Fitting a minibinder to a Prevotella methyltransferase

Aromatic rings, charged side chains and loop backbone lie close together at this site, so a binder has to cover greasy surface without stranding the polar groups beside it. The target is a SAM-dependent methyltransferase from Prevotella sp. CAG:891, and the binder has 86 residues. All structures and outcomes here are computed predictions, and none is measured.

Target sequence: MKESISRTLRWLRRFRHRQGYGIHSPFAFNLVTGVIYEKGEYYAYDKLKALYLRQRPALRWKDCKLLFRLANFQHPERACLLGIAPEDTLYAFLKAGSQHTAYTCGESVLASATGRYDLLVVSGDWESQSAHFLPYLRPGGLLIVIGLNNRQRKQAWQALLQAPQAQVSFDLYDFGLICYRPDLQRQHYLINYR

Starting binder: DEDEDEDEDGNPNRPQRTRKQRRLRRAFRKFFWEVLEKYQDRMTEAQKAEFFQILMDILETVDKGLDKAKIAALLERLAALVREVQ

In silico complex, binder last:
Amino acid sequence: MKESISRTLRWLRRFRHRQGYGIHSPFAFNLVTGVIYEKGEYYAYDKLKALYLRQRPALRWKDCKLLFRLANFQHPERACLLGIAPEDTLYAFLKAGSQHTAYTCGESVLASATGRYDLLVVSGDWESQSAHFLPYLRPGGLLIVIGLNNRQRKQAWQALLQAPQAQVSFDLYDFGLICYRPDLQRQHYLINYR
Amino acid sequence: DEDEDEDEDGNPNRPQRTRKQRRLRRAFRKFFWEVLEKYQDRMTEAQKAEFFQILMDILETVDKGLDKAKIAALLERLAALVREVQ
């Protein structure tokens, strides 16, 4: 694994020590304002809407669109999808958002992972393996948790938020986002996402 | 931002907006980022939520037509929030 953590730290040291700039990054700001709250219609949505209406997934149309936008924002080289099979509607939305990504699909991160990932998306019965998720993220990686809808999942989510890799996190009520950014101070956002 | 020959229409990974809408949205997002950068360490989680709601309402107003009275009211809400965290 090449040292993306080292590269990020070296960039921050050089950039900021010279100019007196703070260590603040617009990363969280851009994610909220440009991805989570984006109301604009992407050109890809027309085809995806037809698919959504045919397959009738459990997630709302707006939630499937958010997955598209998150994948598009992240531009992952490597992604791991747990509880999402290649025939699932959610896979189609993620792939449409980032078509050049190498996707690994499976049920268990321990059984399925081949190294570390820029994007990890988990659905289904994810909570029992959640302690293993964040070590499989590359620096700059994004974890998307689909389903915070019961007490056990909310408890597992709270434990994830306490992990040292959870520098920037977003609670969207039914979804959880954790960004592994060792270059940023701990920040947690409660987002009015409906 | 007079680039009429650099239109990216039809890109499946881009939102559909006019050049004026993109420019106004960029200006408001830049301004709100500058406010957040200055005051974010003094904000509670509830205050951050209100901050983002104000911005999103402004951006929605830009997308639906430039209602200056509504934008002015939203900027007053921002000013009130900033006064609370000073």
């Amino acid at each position: 694994m090449k040292e993306s953590i080292s590269r990020t730290l070296r960039w921050l040291r050089r950039f900021r020590h010279r100019q007196g700039y703070g260590i603040h990054s617009p990363f969280a700001f851009n994610l909220v304002t440009g991805v989570i709250y984006e109301k604009g219609e992407y050109y890809a949505y027309d085809k995806l809407k037809a698919l959504y209406l045919r397959q009738r997934p459990a997630l709302r149309w707006k939630d499937c669109k958010l997955l598209f936008r998150l994948a598009n924002f992240q531009h992952p080289e490597r992604a791991c999808l747990l509880g999402i099979a290649p025939e699932d509607t959610l896979y189609a939305f993620l792939k449409a958002g980032s078509q050049h990504t190498a996707y690994t699909c499976g049920e268990s991160v321990l059984a399925s992972a081949t190294g570390r990932y820029d994007l990890l998306v988990v659905s289904g019965d994810w909570e029992s393996q959640s302690a293993h998720f964040l070590p499989y993220l590359r620096p700059g990686g994004l974890l998307i948790v689909i389903g915070l809808n019961n007490r056990q999942r909310k408890q597992a989510w709270q434990a994830l938020l306490q992990a040292p890799q959870a520098q920037v996190s977003f609670d969207l009520y039914d979804f959880g986002l954790i960004c592994y950014r060792p270059d940023l101070q701990r920040q947690h956002y409660l987002i009015n996402y409906r | 931002d007079e680039d009429e020959d650099e239109d990216e229409d039809g890109n499946p990974n881009r939102p559909q907006r006019t050049r004026k809408q993109r420019r106004l949205r960029r200006a408001f997002r830049k301004f709100f980022w500058e406010v957040l950068e200055k005051y974010q360490d003094r904000m509670t989680e509830a205050q951050k939520a209100e901050f983002f709601q104000i911005l999103m309402d402004i951006l929605e107003t830009v997308d639906k037509g430039l209602d200056k009275a509504k934008i002015a009211a939203l900027l007053e809400r921002l000013a009130a929030l900033v006064r609370e965290v000073q």

At the start, the binder's N-terminal loop runs along target Gly40 to Ala44, while its two helices gather around target Phe29 and Thr33. Each round edits the best design so far, the parent.

The W33Y/F52V variant's affinity is estimated to be close to the parent's. In the binder's first helix, Tyr33 keeps the tryptophan's packing against target Ser25, Pro26 and Phe29 but loses His24. In the second, the smaller Val52 trades target Phe29 and Thr33 for Tyr37. The site seems to tolerate this rearrangement, and the parent stays.

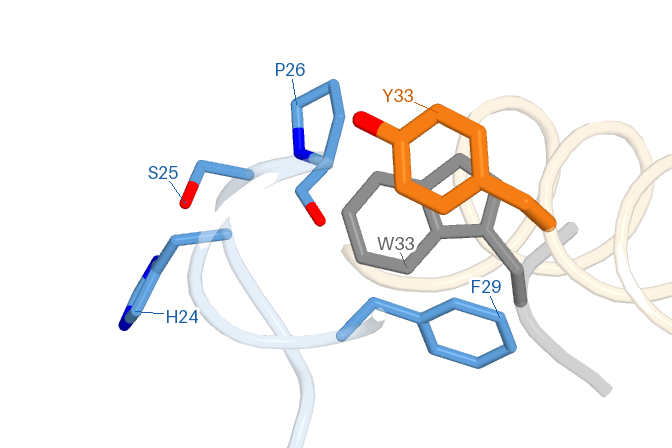
W33Y beside target His24, Ser25, Pro26 and Phe29, with the old side chain gray, the new one orange and the target's residues blue. Only one of the repeated predictions is pictured each time, with dashes for its possible hydrogen bonds; the discussion ignores those that don't recur across predictions.

The next round brings E37Q/K48I, with no net effect predicted. Neither helical position had a steady contact before. Gln37 now hydrogen-bonds to the backbone of target Ile23, and Ile48 lies against target Tyr21, but binder Asn13 loses its backbone bond to target Asn72. Gains and loss may cancel, and neither edit is kept.

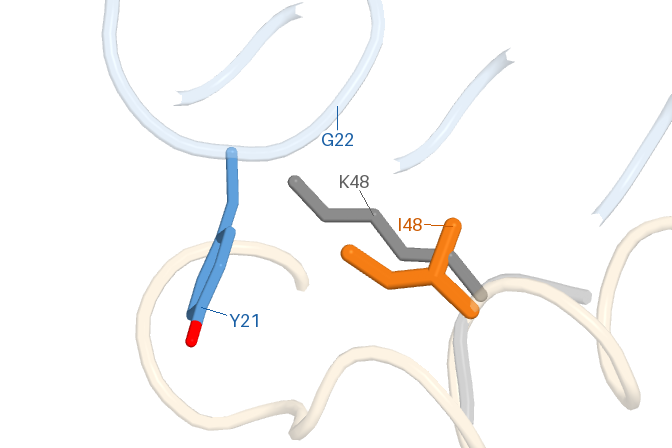
K48I near target Tyr21 and Gly22, with the old binder overlaid on the new pose.

Set against the parent, F52S/M56P is predicted to be equivalent. Both second-helix positions let go of target Thr33, Ser52 also leaves Phe29 for Tyr21, and the pose shifts. Losing two hydrophobic side chains and putting proline in a helix would ordinarily be costly, and the contacts do not explain the tolerance. The parent stands.

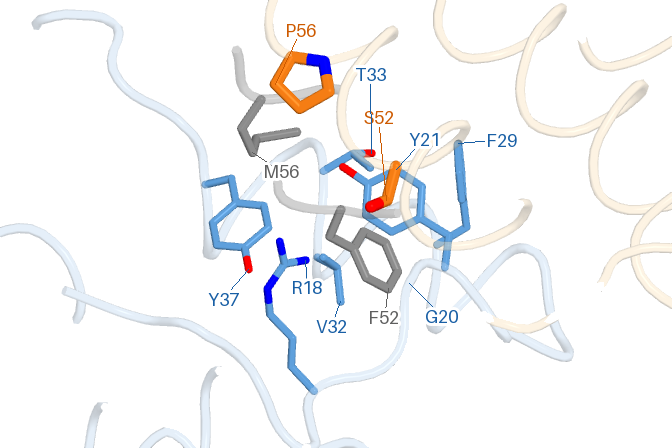
F52S and M56P with target residues including Tyr21, Phe29, Thr33 and Tyr37.

The K30Y/E37R/E45P substitutions are neutral for predicted affinity and are dropped. The binder shifts, but none of these helical positions holds the target steadily before or after, which may be why such different chemistry passes unnoticed.

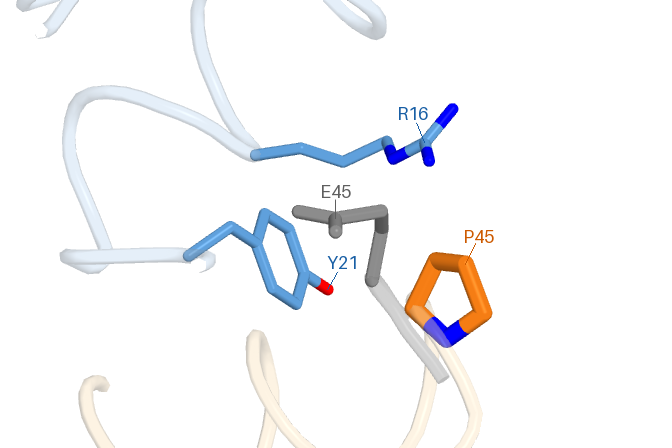
E45P near target Arg16 and Tyr21, with the old binder overlaid on the new pose.

For Q16N/E37Q, estimated affinity stays near the parent's. In the binder loop, the shorter Asn16 keeps the backbone bond to target Glu41 and trades packing on that residue for a hydrogen bond to Tyr43. Gln37 only grazes target Ile23, and binder Pro12 loses its hold on target Ala44. This looks like an even exchange, and it is not carried forward.

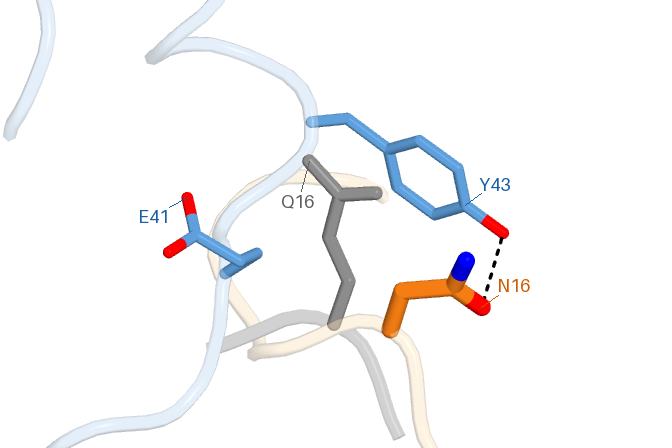
Q16N beside target Glu41 and Tyr43, with the old binder overlaid on the new pose.

With R17E/Q40H, the model predicts impaired binding. Binder Arg17, in the loop, had a salt bridge with target Glu38, which a glutamate cannot make. His40, like the glutamine before it, only brushes the target around His24. Binder Arg29 also loses its hydrogen bond to target Thr33, though Asn13 gains bonds to target Asn72 and Gly97. The charge reversal is the likelier culprit, but it is not tested alone. The parent stays.

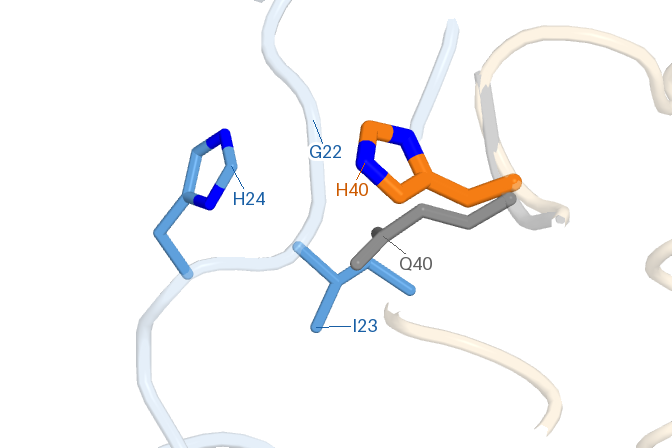
Q40H near target Gly22, Ile23 and His24, with the old binder overlaid on the new pose.

N11L/R14F/W33F comes out level with the parent in the prediction. Leu11 gives up a faint touch on target Tyr43, Phe14 settles against target Tyr42, and Phe33 covers the same patch that tyrosine did. The pose shifts and binder Pro12 leaves target Ala44. The edits are set aside, but they again suggest that a smaller aromatic ring can serve at 33.

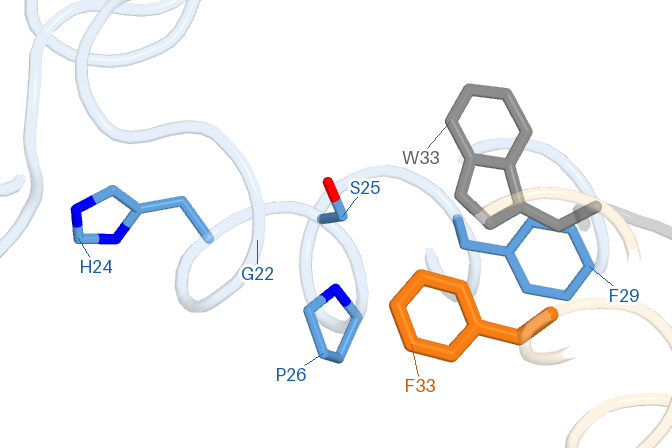
W33F beside target Gly22, His24, Ser25, Pro26 and Phe29.

The W33S/E45L/F52S substitutions reduce predicted affinity and are discarded. Two rings that covered target Phe29 become serines that scarcely reach it. The binder shifts, bringing Leu45 onto target Tyr21 and Phe51 onto Phe29, and its Asn13 gains a bond to target Asn72. Since F52S was tolerated in other company, I suspect the loss of the ring at 33, or of both rings together.

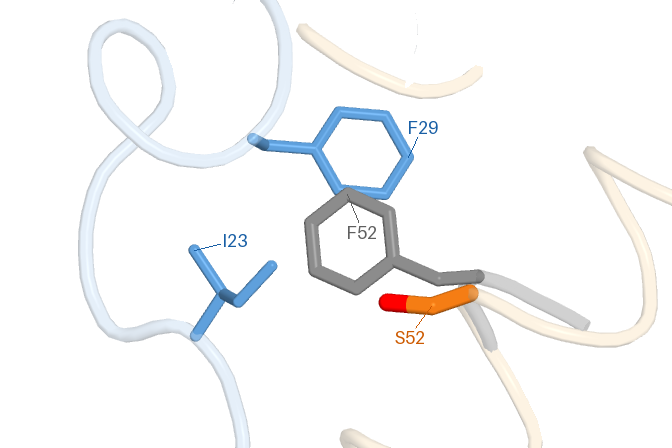
F52S near target Ile23 and Phe29, with the old binder overlaid on the new pose.

The R14L/L55Y variant's affinity is estimated to be higher than the parent's. Arg14 only skimmed the target loop, whereas Leu14 makes a backbone-to-backbone hydrogen bond with target Tyr43. In the second helix, Tyr55 extends the leucine's packing on target Phe29 to Thr33. Binder Asn13 adds bonds to target Asn72 and the backbone of Ala96 and Gly97, while binder Arg29 and Met56 lose their contacts with Thr33. A better-seated loop and a broader ring could both contribute, and this variant becomes the parent.

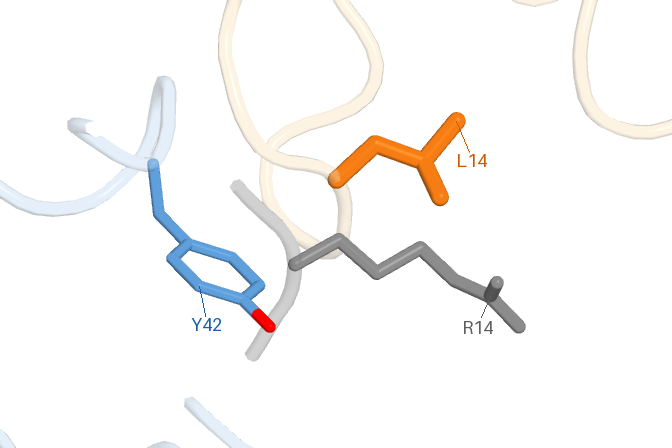
R14L beside target Tyr42, with the old binder overlaid on the new pose.

Adding G10E/F52M makes no net difference to modelled binding. Glu10 packs against target Tyr43, which the glycine hardly reached. Flexible Met52 keeps the phenylalanine's current partners, target Ile23 and Phe29, and adds Thr33, while binder Met56 picks up target Thr33 and Tyr37. The extra contacts bring no evident benefit, so the parent stays.

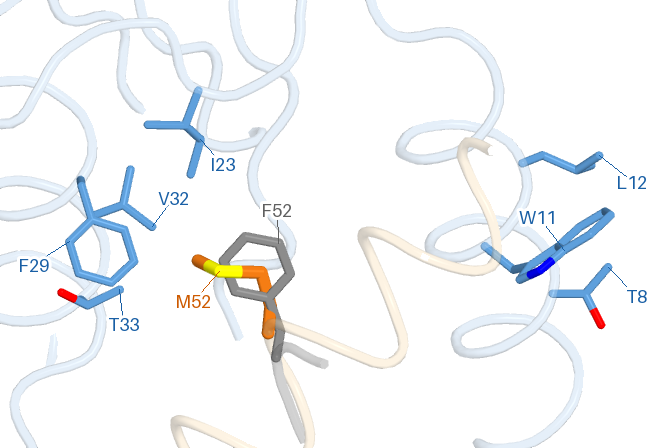
F52M among target residues including Leu12, Ile23, Phe29 and Thr33.

R25H/K48R is predicted to be on a par with the parent. His25, in the first helix, loses the arginine's salt bridge to target Glu38. Arg48 leaves target Tyr21 to lie against target Arg13, like charge beside like. Both changes look unfavorable, so the result hints that this salt bridge is dispensable. Neither is kept.

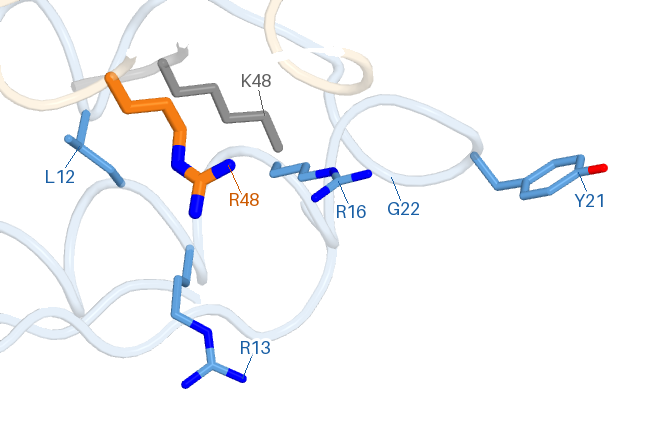
K48R with target residues including Arg13, Arg16 and Tyr21.

The R17K/R22N substitutions sharply reduce predicted affinity. Lys17 keeps the positive charge but makes only glancing contact with target Glu38 and Gly40, and Asn22 loses a slight touch on target Tyr43. Binder Gln16 gains contacts with target Glu41 and Tyr42, but Pro15 leaves target Gly40 and Asn13 loses a bond to target Asn72. Both replacements of Arg17 thus break its salt bridge, suggesting that the reach and shape of the guanidinium matter, although R22N may share the blame. The parent stands.

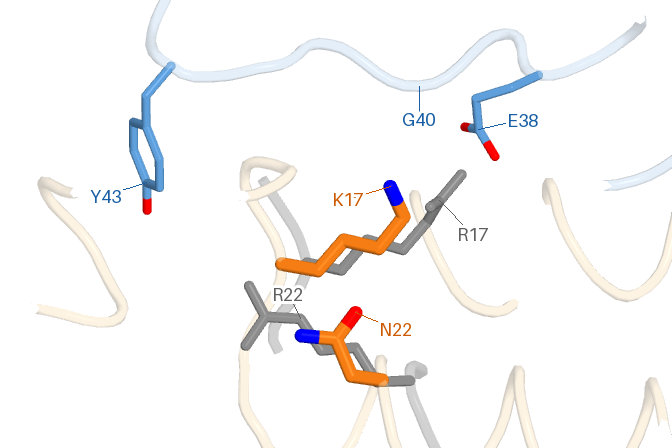
R17K and R22N near target Glu38, Gly40 and Tyr43.

For E8D/N13L/K48I, estimated affinity rises above the parent's. Leu13 gives up several of the asparagine's hydrogen bonds, keeps the backbone bond to target Asn72, and packs against target Phe68, Asn72 and Gly97. Asp8 just reaches target Tyr43, Ile48 takes over the lysine's packing on target Tyr21, and binder Met56 regains target Thr33. Burying leucine against a phenyl ring is a plausible source of the gain, though no variant isolates it. All three edits pass into the new parent.

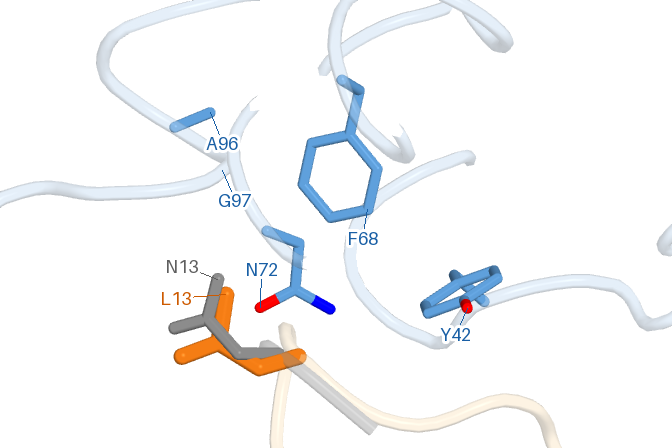
N13L among target Tyr42, Phe68, Asn72, Ala96 and Gly97.

The binder then takes D7E/Q16K/Q53A, and predicted binding is essentially unchanged. Lys16 retains its contacts with target Glu41 and Tyr43 and adds a salt bridge to Asp46, while Glu7 grazes Tyr43. Ala53 loses the glutamine's packing on target Ile5 and Thr8, and binder Met56 leaves target Thr33. The loop's gain may offset the helix's loss, and the parent stays.

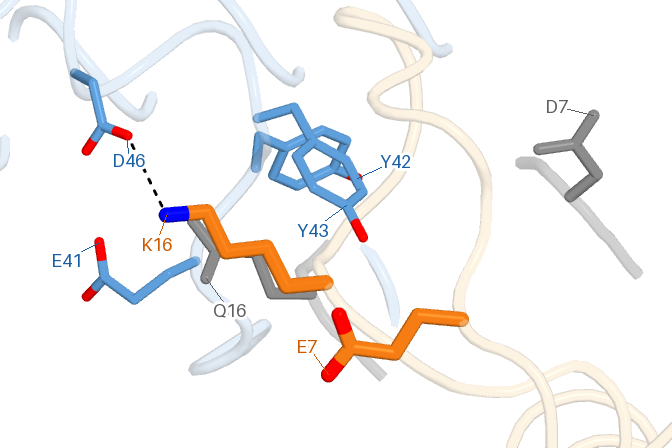
Q16K and D7E near target Glu41, Tyr42, Tyr43 and Asp46.

Relative to the parent, G10D/L14I/R29K is modelled as weaker and is dropped. Asp10 stays marginal to target Tyr43, while Ile14 keeps its backbone bond to that residue and adds packing. Lys29, however, only brushes the target Phe29 that the arginine lay against, and binder Phe52 loses target Leu12. Looser packing by the helices may account for the decline.

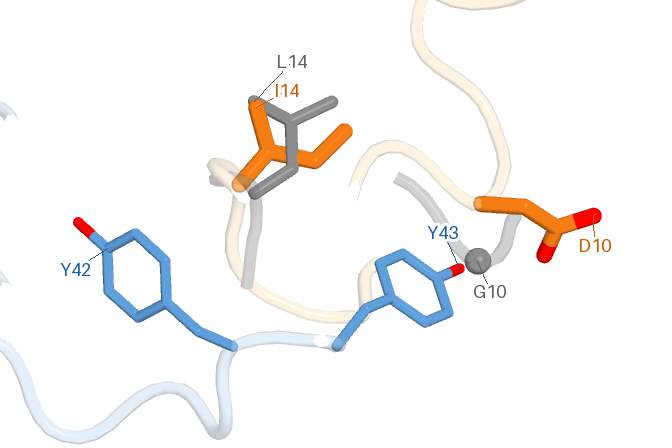
L14I and G10D beside target Tyr42 and Tyr43.

L36R/E45F/Y55W greatly lowers predicted affinity. Arg36 abandons the leucine's place on target Phe29 and bonds to the backbone of Ile23. Phe45 still packs against target Arg16 but cannot make the salt bridge that Glu45 has in this parent, and Trp55 keeps target Phe29 but loses Thr33. The pose shifts, bringing binder Asp63 close to the like-charged target Glu38, and binder Arg29, Gln40 and Phe52 each lose a contact. The damage cannot be assigned to one edit, and none is kept.

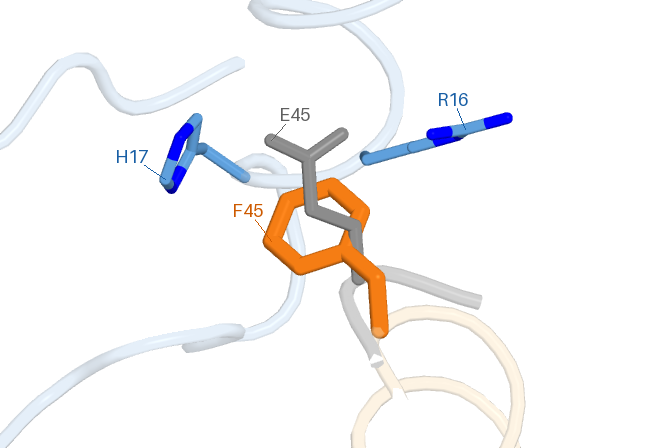
E45F beside target Arg16 and His17.

The E45D/A49S/Y55R variant's affinity is estimated to be far below the parent's. The model cannot place it with confidence, so only the old contacts can guide us. A shorter acid at 45 may miss target Arg16, Ser49 puts a hydroxyl where alanine skimmed target Leu9 and Leu12, and Arg55 brings charge where tyrosine covered target Phe29 and Thr33. The parent stands.

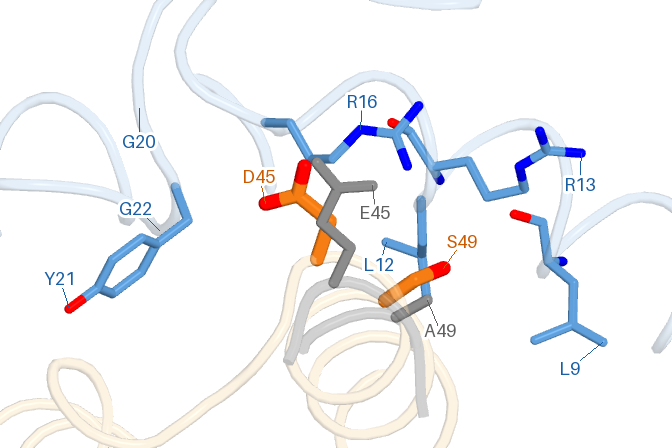
E45D and A49S near target residues including Leu9, Leu12 and Arg16, with the variant laid onto the parent's pose.

The best design overall therefore carries E8D/N13L/R14L/K48I/L55Y. It is predicted to bind far better than the start, with a confidently modelled interface.

Final binder: DEDEDEDDDGNPLLPQRTRKQRRLRRAFRKFFWEVLEKYQDRMTEAQIAEFFQIYMDILETVDKGLDKAKIAALLERLAALVREVQ

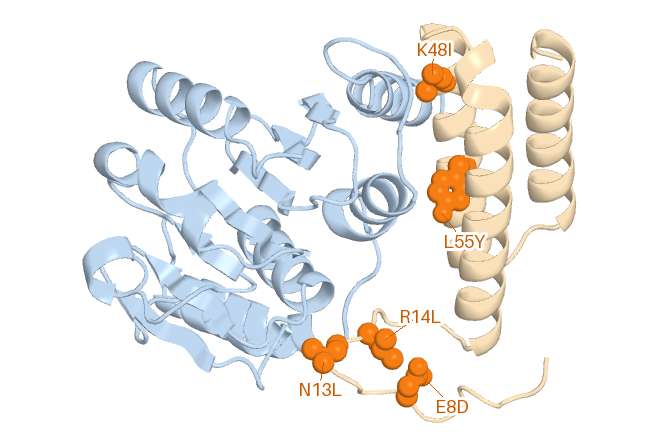
The final complex, with the target pale blue, the binder pale orange and side chains that differ from the start as orange spheres.

The predictions favor a binder loop whose backbone at 12, 14 and 16 pairs with target Ala44, Tyr43 and Glu41, with leucine at 14 and another at 13 against target Phe68. They favor arginine at 17 for target Glu38 and, in the final pose, glutamate at 45 for target Arg16. Around target Phe29, the preferred set is an aromatic ring at 33, leucine at 36, tyrosine at 55 and arginine lying alongside at 29. Position 52 is more forgiving, and isoleucine at 48 sits comfortably on target Tyr21. With the caution that these edits all came in groups, the predictions argue against replacing Arg17, even with lysine, stripping the rings from both 33 and 52, or putting charge at 36 or 55.